# Nanobody mutations at the interface with KhpA

The target was the bacterial RNA-binding protein KhpA.

Target sequence: MADQVEDIVSLVESVVVPLIDYPDEFEIVGNETDGTLLVEMRVNPEDAGKVIGRQGRVIKAIRTLARAAASRANMHVEVELLD

Starting nanobody, numbered sequentially rather than by an antibody scheme: QVQLVESGGGLVQAGGSLRLSCAVSGRTSIILVMGWFRQAPGKEREFVAGISLVGGGTYVADSAKGRFTISRDNAKNSVYLQMDSLKPEDTALYYCAASQRYSLRRISKTEGYDYWGQGTQVTVSS

Folding the sequences together gives this model.
Amino acid sequence: MADQVEDIVSLVESVVVPLIDYPDEFEIVGNETDGTLLVEMRVNPEDAGKVIGRQGRVIKAIRTLARAAASRANMHVEVELLD
Amino acid sequence: QVQLVESGGGLVQAGGSLRLSCAVSGRTSIILVMGWFRQAPGKEREFVAGISLVGGGTYVADSAKGRFTISRDNAKNSVYLQMDSLKPEDTALYYCAASQRYSLRRISKTEGYDYWGQGTQVTVSS
């Protein structure tokens, strides 16, 4: 049970870190309320475009994977990249 | 809320061993990092060891490297600090700490941690 947030956050981290040039500046937080998990992350500003991707395609893919994983845990997830 | 309860402290002779435990309760699902800190009288709280629950990485302060090992129970509600080859300078109040944030830059910093236990005393006699 405690692993569900950990697993979703680990999935997001495992996708994002290989895309960025400054992994030491990666930060991620998960906050769960009423079955909704808000995943918020920060990266070096020079890496933000790599995580978003053209027309938002990369961040949309990350959200899709996170939602699939959260569904197995009966959770709703929102993934946000913070400025 | 998250609650942390340390145990396993005590009096031990130099060269001896102790194993500290930190039991985590409450909203444990949001915790991504656990750490151990210590504070001797009149000194600042200093980092001893940390473990990331994201990816399982462990981190040990230079003063404890090779002597202390941090580990996690598969139940994921407890973290342990195995302390070997203890020295009198290891005497301190040992705190368990937990964070909702995974950040490599902050794992060794007190401000990187949201929740703290009350501490367990370790006293190493010569």
């Amino acid at each position: 049970m405690a692993d569900q947030v950990e697993d979703i956050v680990s999935l997001v981290e495992s996708v994002v870190v290989p895309l960025i040039d400054y992994p030491d500046e990666f930060e991620i937080v998960g906050n769960e309320t009423d079955g909704t998990l808000l995943v918020e992350m920060r990266v070096n500003p020079e890496d933000a475009g790599k995580v978003i991707g053209r027309q938002g395609r990369v961040i949309k893919a990350i959200r899709t994977l996170a939602r699939a994983a959260a569904s197995r845990a009966n959770m709703h997830v929102e993934v946000e990249l913070l400025d | 809320q998250v609650q942390l309860v340390e145990s396993g402290g005590g009096l031990v002779q130099a060269g001896g061993s102790l194993r500290l435990s930190c039991a985590v309760s409450g909203r444990t699902s949001i915790i991504l990092v656990m750490g151990w800190f210590r504070q001797a009288p009149g000194k600042e709280r200093e980092f001893v060891a940390g473990i990331s629950l994201v990816g399982g990485g462990t981190y040990v302060a230079d003063s404890a490297k090779g002597r202390f090992t941090i580990s996690r129970d598969n139940a994921k509600n407890s973290v342990y600090l195995q302390m070997d080859s203890l020295k009198p300078e290891d005497t301190a109040l040992y705190y368990c700490a937990a964070s909702q944030r995974y950040s490599l830059r902050r794992i060794s910093k007190t401000e990187g941690y949201d929740y703290w236990g009350q501490g367990t005393q370790v006293t190493v006699s010569s």

All structures were computed, and every change in binding reflects a model's assessment of the interface rather than a measurement.

## CDR1 and CDR3

When introduced into the starting binder, S99A was predicted to impair binding severely. Ser99, in CDR3, had no consistent contact with KhpA, yet removing its hydroxyl left the model unable to place the binder with confidence. The contacts did not explain this result, and the starting sequence remained the working design.

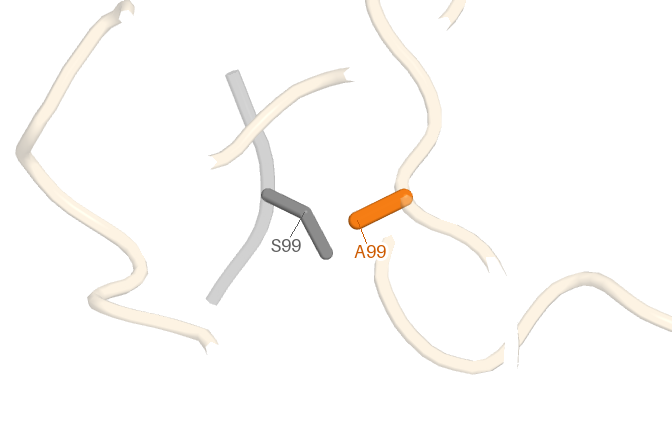
The S99A site, with the old side chain in gray and the new one in orange; target residues, blue in these close-ups, are too distant to appear here. Here and below, any dashes link polar atoms that lie close in one sampled model; the text goes by what most predictions agree on, which may be fewer bonds.

For the L32P mutant, predicted binding was greatly weakened relative to the working design. Leu32 in CDR1 had rested against target Val9, and the proline mutant had no reliable docking position. Proline is shorter and restricts the backbone, so it may have both removed a hydrophobic contact and distorted the loop. Leu32 was retained.

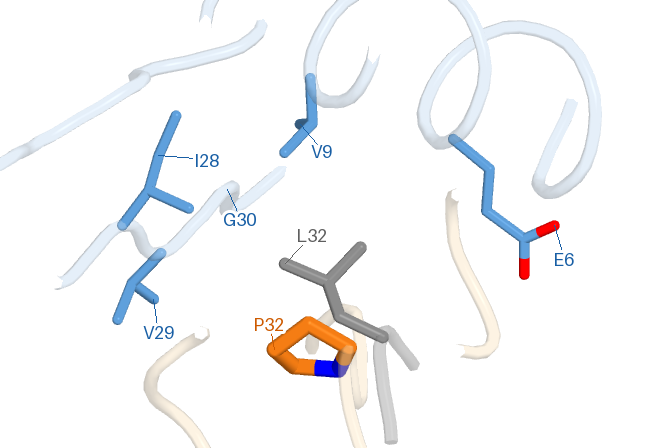
L32P with target Glu6, Val9, Ile28, Val29 and Gly30.

Q100R and R101P together gave a binder predicted to be much poorer than the working design. In CDR3, Gln100 had grazed the target strand from Ile28 to Asn31, while Arg101 lay against target Glu27. No dependable complex emerged. The larger arginine could have crowded the strand, or proline could have bent the loop while removing a favorable positive charge. Their effects could not be separated, and neither was kept.

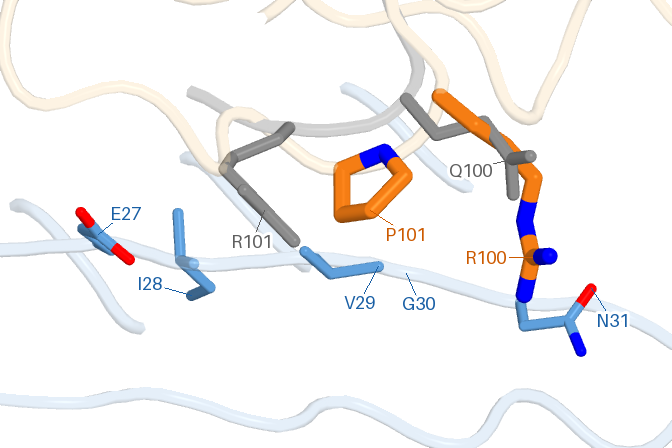
Q100R and R101P with the target segment from Glu27 to Asn31.

Introduced into the working design, L32Y produced a large predicted loss in binding. Replacing the CDR1 leucine that met target Val9 left the binder's placement uncertain. Tyrosine retains a hydrophobic surface, but its rigid ring and hydroxyl may have fitted poorly in a space suited to leucine. The mutation was discarded.

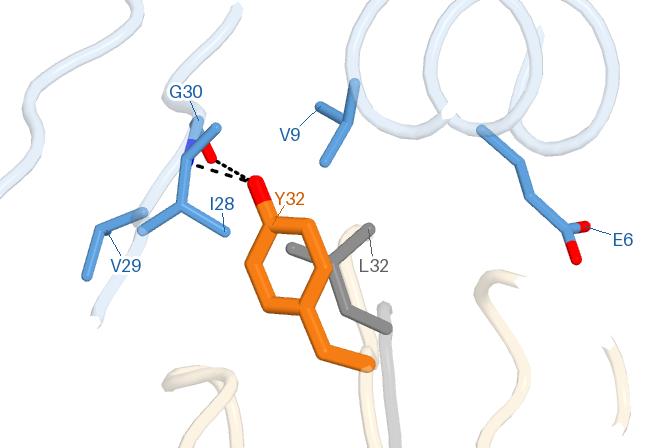
L32Y with target Glu6, Val9 and Ile28 to Gly30.

The modelled interface after S29D was far less stable. Ser29 in CDR1 had only brushed target Ala2 and Val5, but the aspartate mutant yielded no credible complex. A carboxylate would be costly to bury beside these nonpolar residues and might also be repelled by the acidic surface around them. Serine stayed in place.

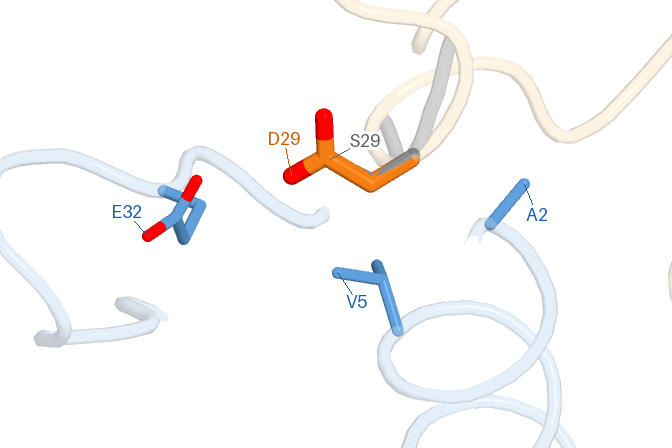
S29D with target Ala2, Val5 and Glu32.

As a result of R106E, predicted affinity toward the target fell. Arg106 in CDR3 had formed a salt bridge with target Glu27, and the mutant could not be docked reliably. The charge reversal probably replaced attraction with repulsion, although it did not show whether the salt bridge itself was needed. The working design was unchanged.

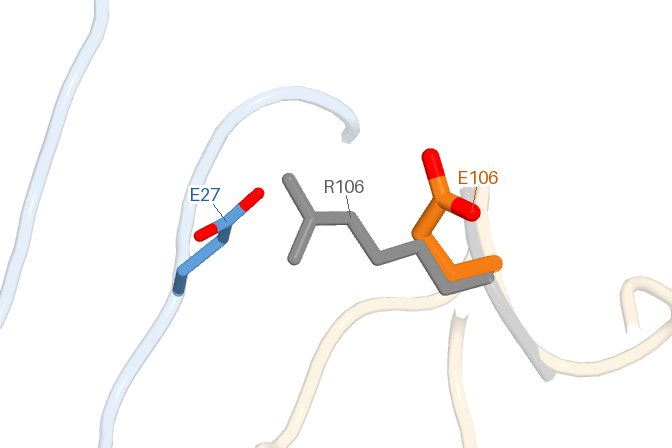
R106E with target Glu27.

## CDR2, CDR3 and the target's helix and strand

When introduced together, G55N and T110V were predicted to improve binding greatly. Gly55 in CDR2 had only skimmed target Ser10, whereas Asn55 hydrogen-bonded to Glu13 on the same helix. An asparagine amide is well suited to donating a hydrogen bond to a carboxylate. The neighboring binder residue, Val54, also gained a backbone hydrogen bond to target Ser10.

Position 110, in CDR3, made no persistent target contact as either threonine or valine. The new bonds made G55N the more obvious explanation, but neither mutation was tested alone. Both entered the working design.

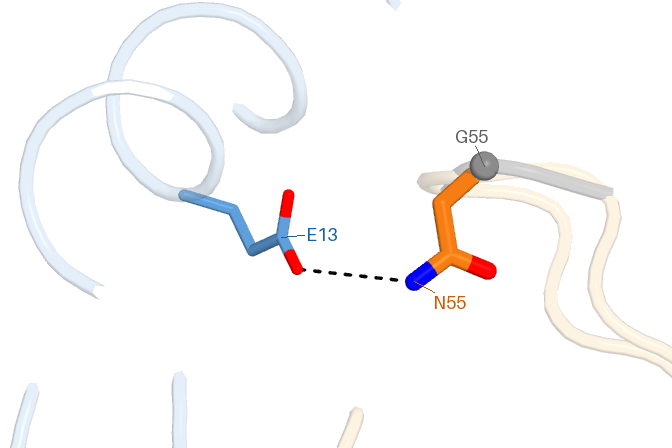
G55N with target Glu13.

With S103L, computed binding was sharply weakened relative to the new working design. Ser103 in CDR3 had sat against target Glu27, and the leucine mutant had no well-defined binding position. A larger, nonpolar side chain may have crowded the carboxylate and shielded it from water without offering a hydrogen bond. Ser103 was retained.

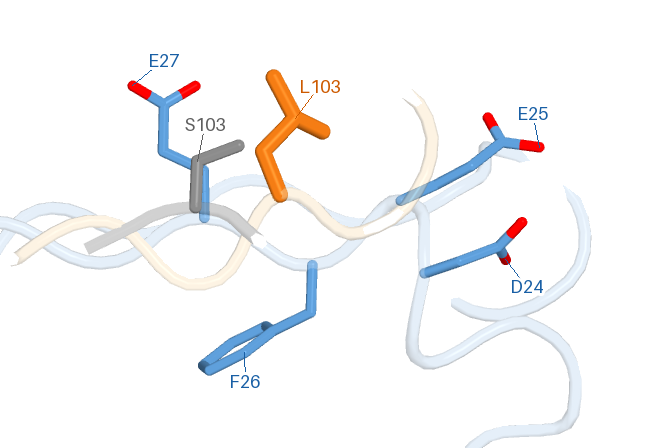
S103L with target Asp24, Glu25, Phe26 and Glu27.

V54E made the nanobody a much poorer predicted binder. Val54 in CDR2 had fitted against target Val9, Ser10 and Glu13, with its backbone bonded to Ser10. The model found no convincing arrangement for the mutant. Glutamate presumably spoiled the compact hydrophobic fit and brought a like charge close to target Glu13. It was not carried forward.

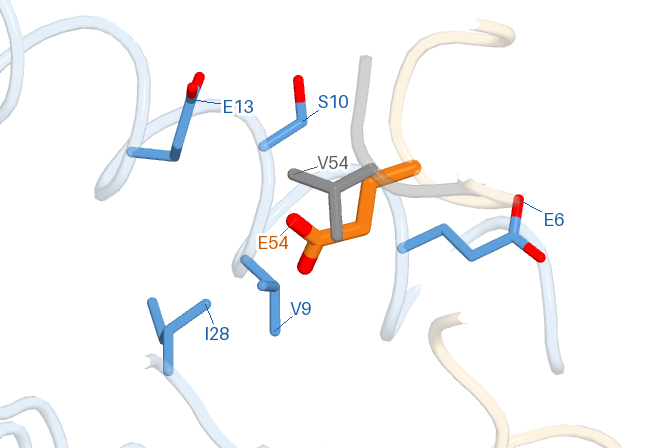
V54E with target Glu6, Val9, Ser10, Glu13 and Ile28.

## The hydrophobic patch and the strand around Asn31

In the working design, L32A produced a large loss in predicted binding. By this stage, Leu32 in CDR1 contacted target Ile28 and Val29 as well as Val9, bridging the helix and the strand. The alanine mutant could not be positioned with confidence, probably because a methyl group was too short to fill this patch. Together with the tyrosine result, this suggested a narrow size preference, and leucine was kept.

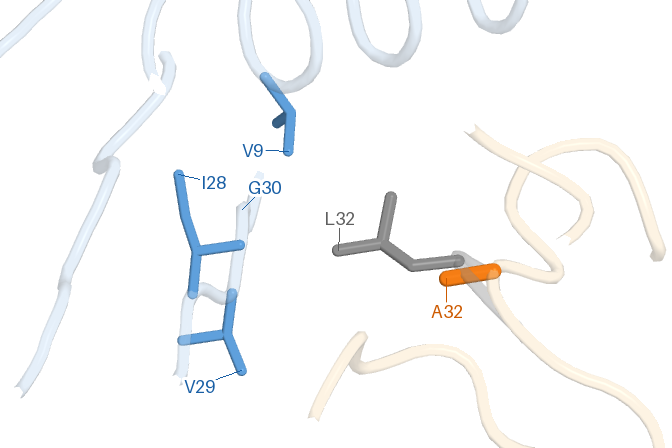
L32A with target Val9, Ile28, Val29 and Gly30.

After L32E and L53D, the interface was predicted to be much less stable. Binder Leu32 had covered target Val9, Ile28 and Val29, and Leu53 in CDR2 had leaned on target Glu6. No trustworthy complex was obtained. One mutation put a charge onto a hydrophobic patch and the other put an acid beside an acid, so either could have been responsible. Both were dropped.

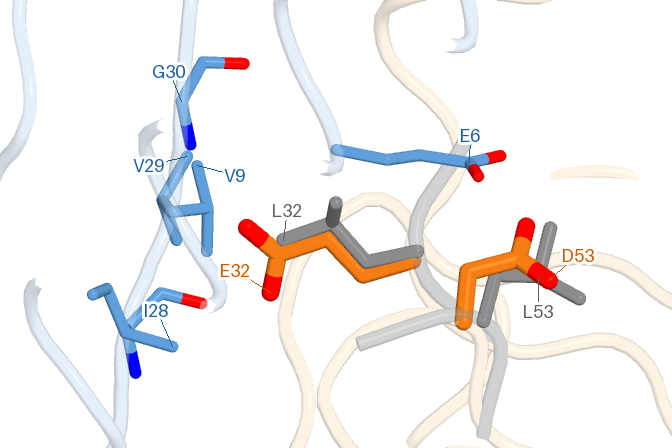
L32E and L53D with target Glu6, Val9 and Ile28 to Gly30.

As a result of I30N, the binder gained predicted affinity. Ile30 in CDR1 had made only glancing contact with target Gly30, Asn31 and Glu32. The new asparagine settled against target Asn31 and hydrogen-bonded to the backbone of Glu32. This stretch of strand offered polar groups, which an amide could apparently use better than a hydrocarbon side chain. I30N joined G55N and T110V in the working design.

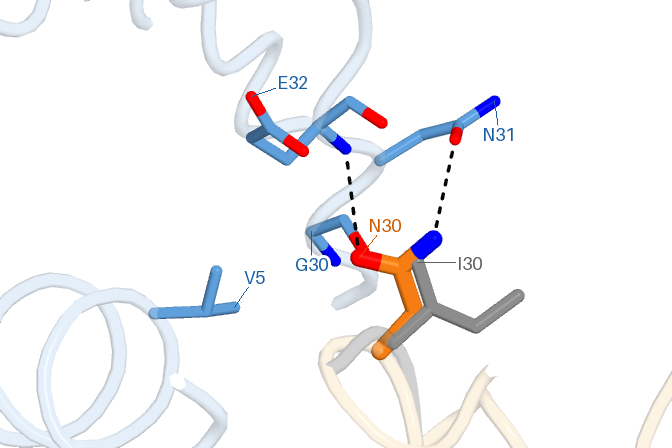
I30N with target Val5, Gly30, Asn31 and Glu32.

When introduced into this binder, L32I and L104N were predicted to impair binding heavily. Leu32 in CDR1 had been touching target Val9 and Val29, and Leu104 in CDR3 had rested on target Asp24. The mutant's placement was unreliable. Isoleucine branches closer to the backbone than leucine and may have fitted differently, while asparagine reduced the nonpolar surface at position 104. The loss could not be assigned to either, and both leucines remained.

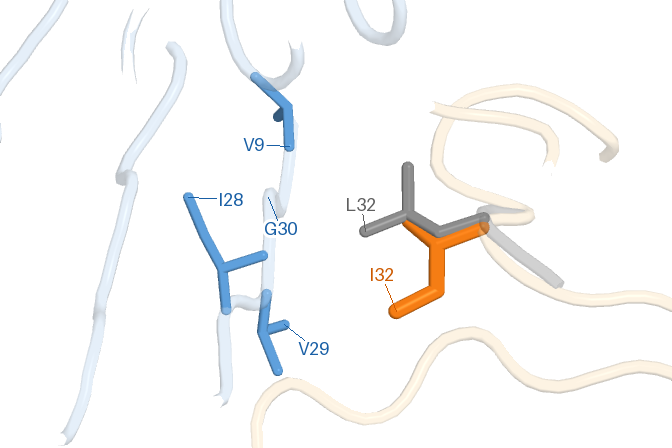
L32I with target Val9, Ile28, Val29 and Gly30.

## Contacts around Glu13 and Glu27

For the mutant carrying V54F and S103F, predicted binding was far weaker than for the working design. Val54 in CDR2 had nestled against target Val9, Ser10 and Glu13, and Ser103 in CDR3 against target Glu27. The model no longer settled on a complex. Both sites received a bulky ring in place of a small side chain, so crowding at either was plausible. Neither mutation was adopted.

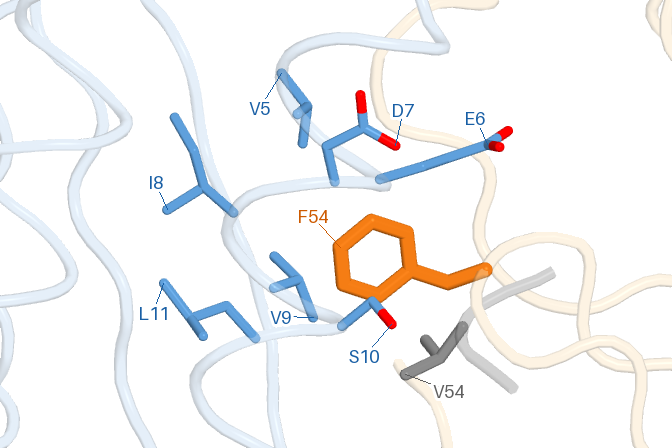
V54F with the target segment from Val5 to Leu11.

The combination of N55M and R106N gave a much poorer binder in the prediction. Asn55 in CDR2 had hydrogen-bonded to target Glu13, and Arg106 in CDR3 had paired with target Glu27. The mutant lacked a dependable binding position. A methionine side chain cannot donate that hydrogen bond, and asparagine cannot form a salt bridge, but their separate costs were unknown. The working design kept Asn55 and Arg106.

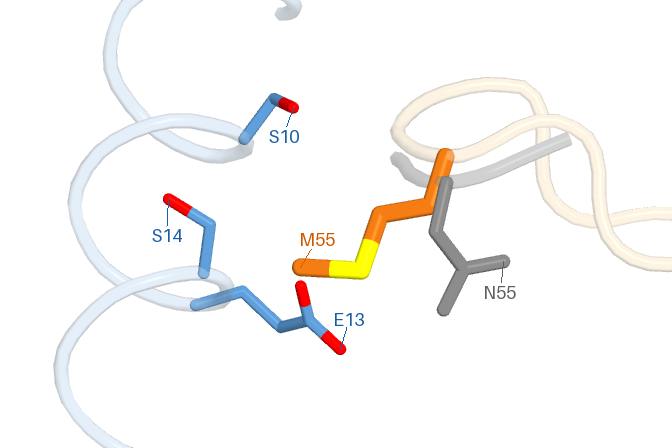
N55M with target Ser10, Glu13 and Ser14.

## The loop bases, Met1 and Glu27

Introduced into the working design, which now carried I30N, G55N and T110V, S99A produced a predicted gain in binding. Neither serine nor alanine at this CDR3 position made a lasting target contact, but binder Ser103 gained a hydrogen bond to target Glu27, suggesting a small adjustment of the loop.

The same mutation had been highly unfavorable in the starting sequence. Its effect therefore appeared to depend on the other mutations, although the contacts did not reveal how. S99A was carried forward.

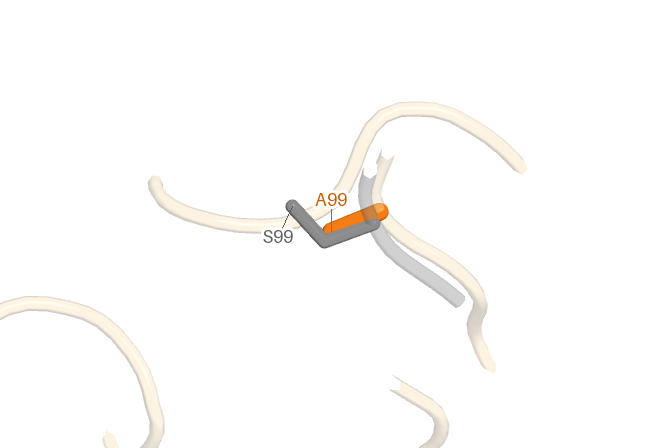
The S99A site, with no target residue near enough to be drawn.

The interface after M34L was predicted to be about as stable as before. Met34 in CDR1 had lightly touched target Met1, and leucine made no regular contact. Binder Leu53 also lost its packing against Met1, and framework Asn77 lost its hydrogen bond to the Met1 backbone. These contacts with the target's N terminus evidently contributed little. With no advantage from the mutation, Met34 stayed.

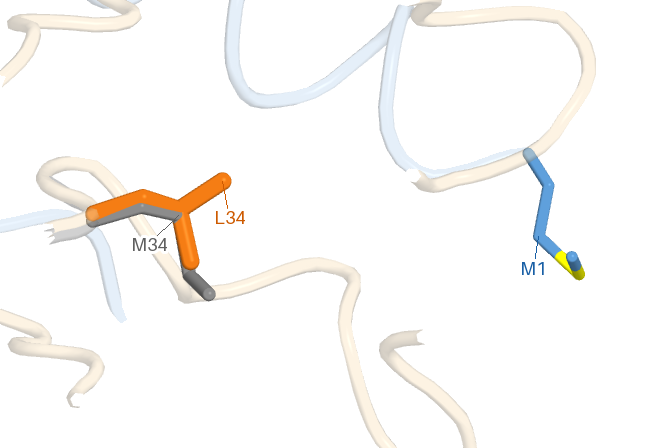
M34L with target Met1.

As a result of Q100E and R106L, much of the predicted affinity was lost. In CDR3, Gln100 had lain loosely along target Ile28, Val29 and Asn31, while Arg106 formed its salt bridge to target Glu27. No secure placement was found for the mutant. Adding a negative charge while removing a positive one probably suited this acidic target poorly, though this mutant alone could not apportion the effect. Both mutations were discarded.

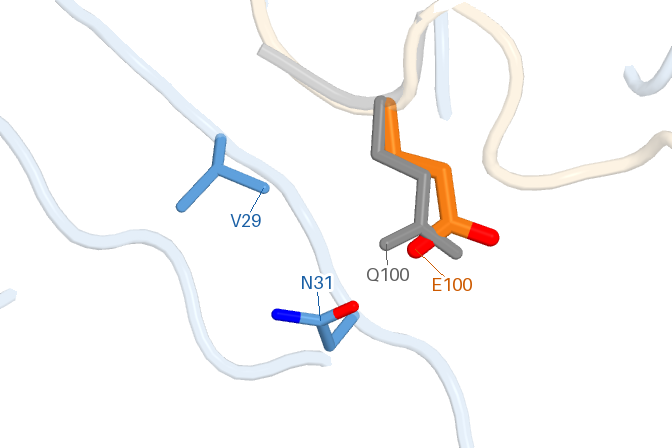
Q100E with target Val29 and Asn31.

When introduced together, M34L and R106L had essentially no effect on predicted binding. Position 34 in CDR1 again lost its slight contact with target Met1. In CDR3, Leu106 only grazed target Glu27 where arginine had formed a salt bridge, and binder Ser103 lost its hydrogen bond to the same glutamate.

Since M34L alone had been neutral, both of these bonds appeared dispensable in this background. That pointed to Q100E as the likelier cause of the preceding loss, and supported repulsion as the explanation for R106E. The working design was left unchanged.

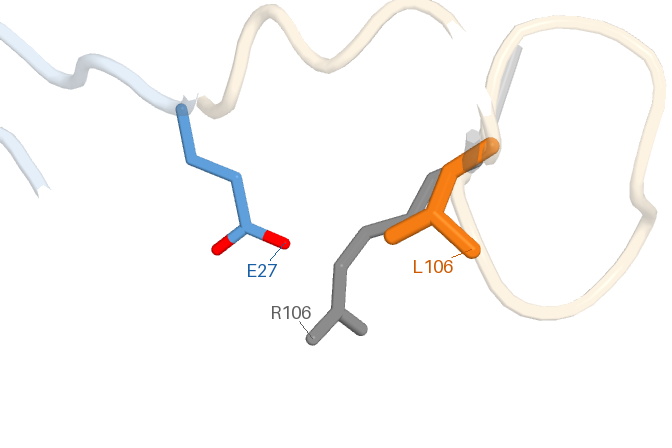
R106L with target Glu27.

## The complex as a whole

The best design carried I30N, G55N, S99A and T110V. It was predicted to bind far better than the starting nanobody, and its interface was modelled with confidence.

Final sequence: QVQLVESGGGLVQAGGSLRLSCAVSGRTSNILVMGWFRQAPGKEREFVAGISLVNGGTYVADSAKGRFTISRDNAKNSVYLQMDSLKPEDTALYYCAAAQRYSLRRISKVEGYDYWGQGTQVTVSS

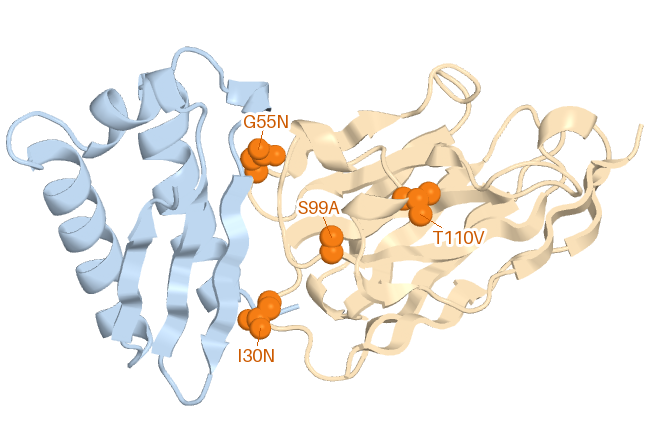
The whole final complex, with KhpA in pale blue, the nanobody in pale orange and the side chains that differ from the start as orange spheres.

The predictions favored a closely fitted hydrophobic center. Binder Leu32 covered target Val9, Ile28 and Val29, and no tested replacement was tolerated. Compact Val54 suited the helix at target Val9, Ser10 and Glu13. Binder Tyr102, which was never varied, lay against target Phe26 and Ile28 and formed a backbone hydrogen bond with Ile28.

Around this center, the predictions favored small, neutral, polar side chains: Asn30 at the backbone of target Glu32, Ser103 beside target Glu27, and Asn55 at target Glu13, although Asn55 was gained only alongside Val110. Alanine at binder position 99 helped only after the other mutations were present.

Binder arginines complemented the acidic surface, with framework Arg72 paired to target Glu6, Arg105 to Glu25, and Arg101 and Arg106 to Glu27. The Arg106 bridge and the contacts to target Met1 appeared optional. The predictions argued against extra bulk at binder positions 32 and 103, against shortening Leu32, and most consistently against new acidic side chains at the interface, since every mutant that introduced one was predicted to bind more weakly.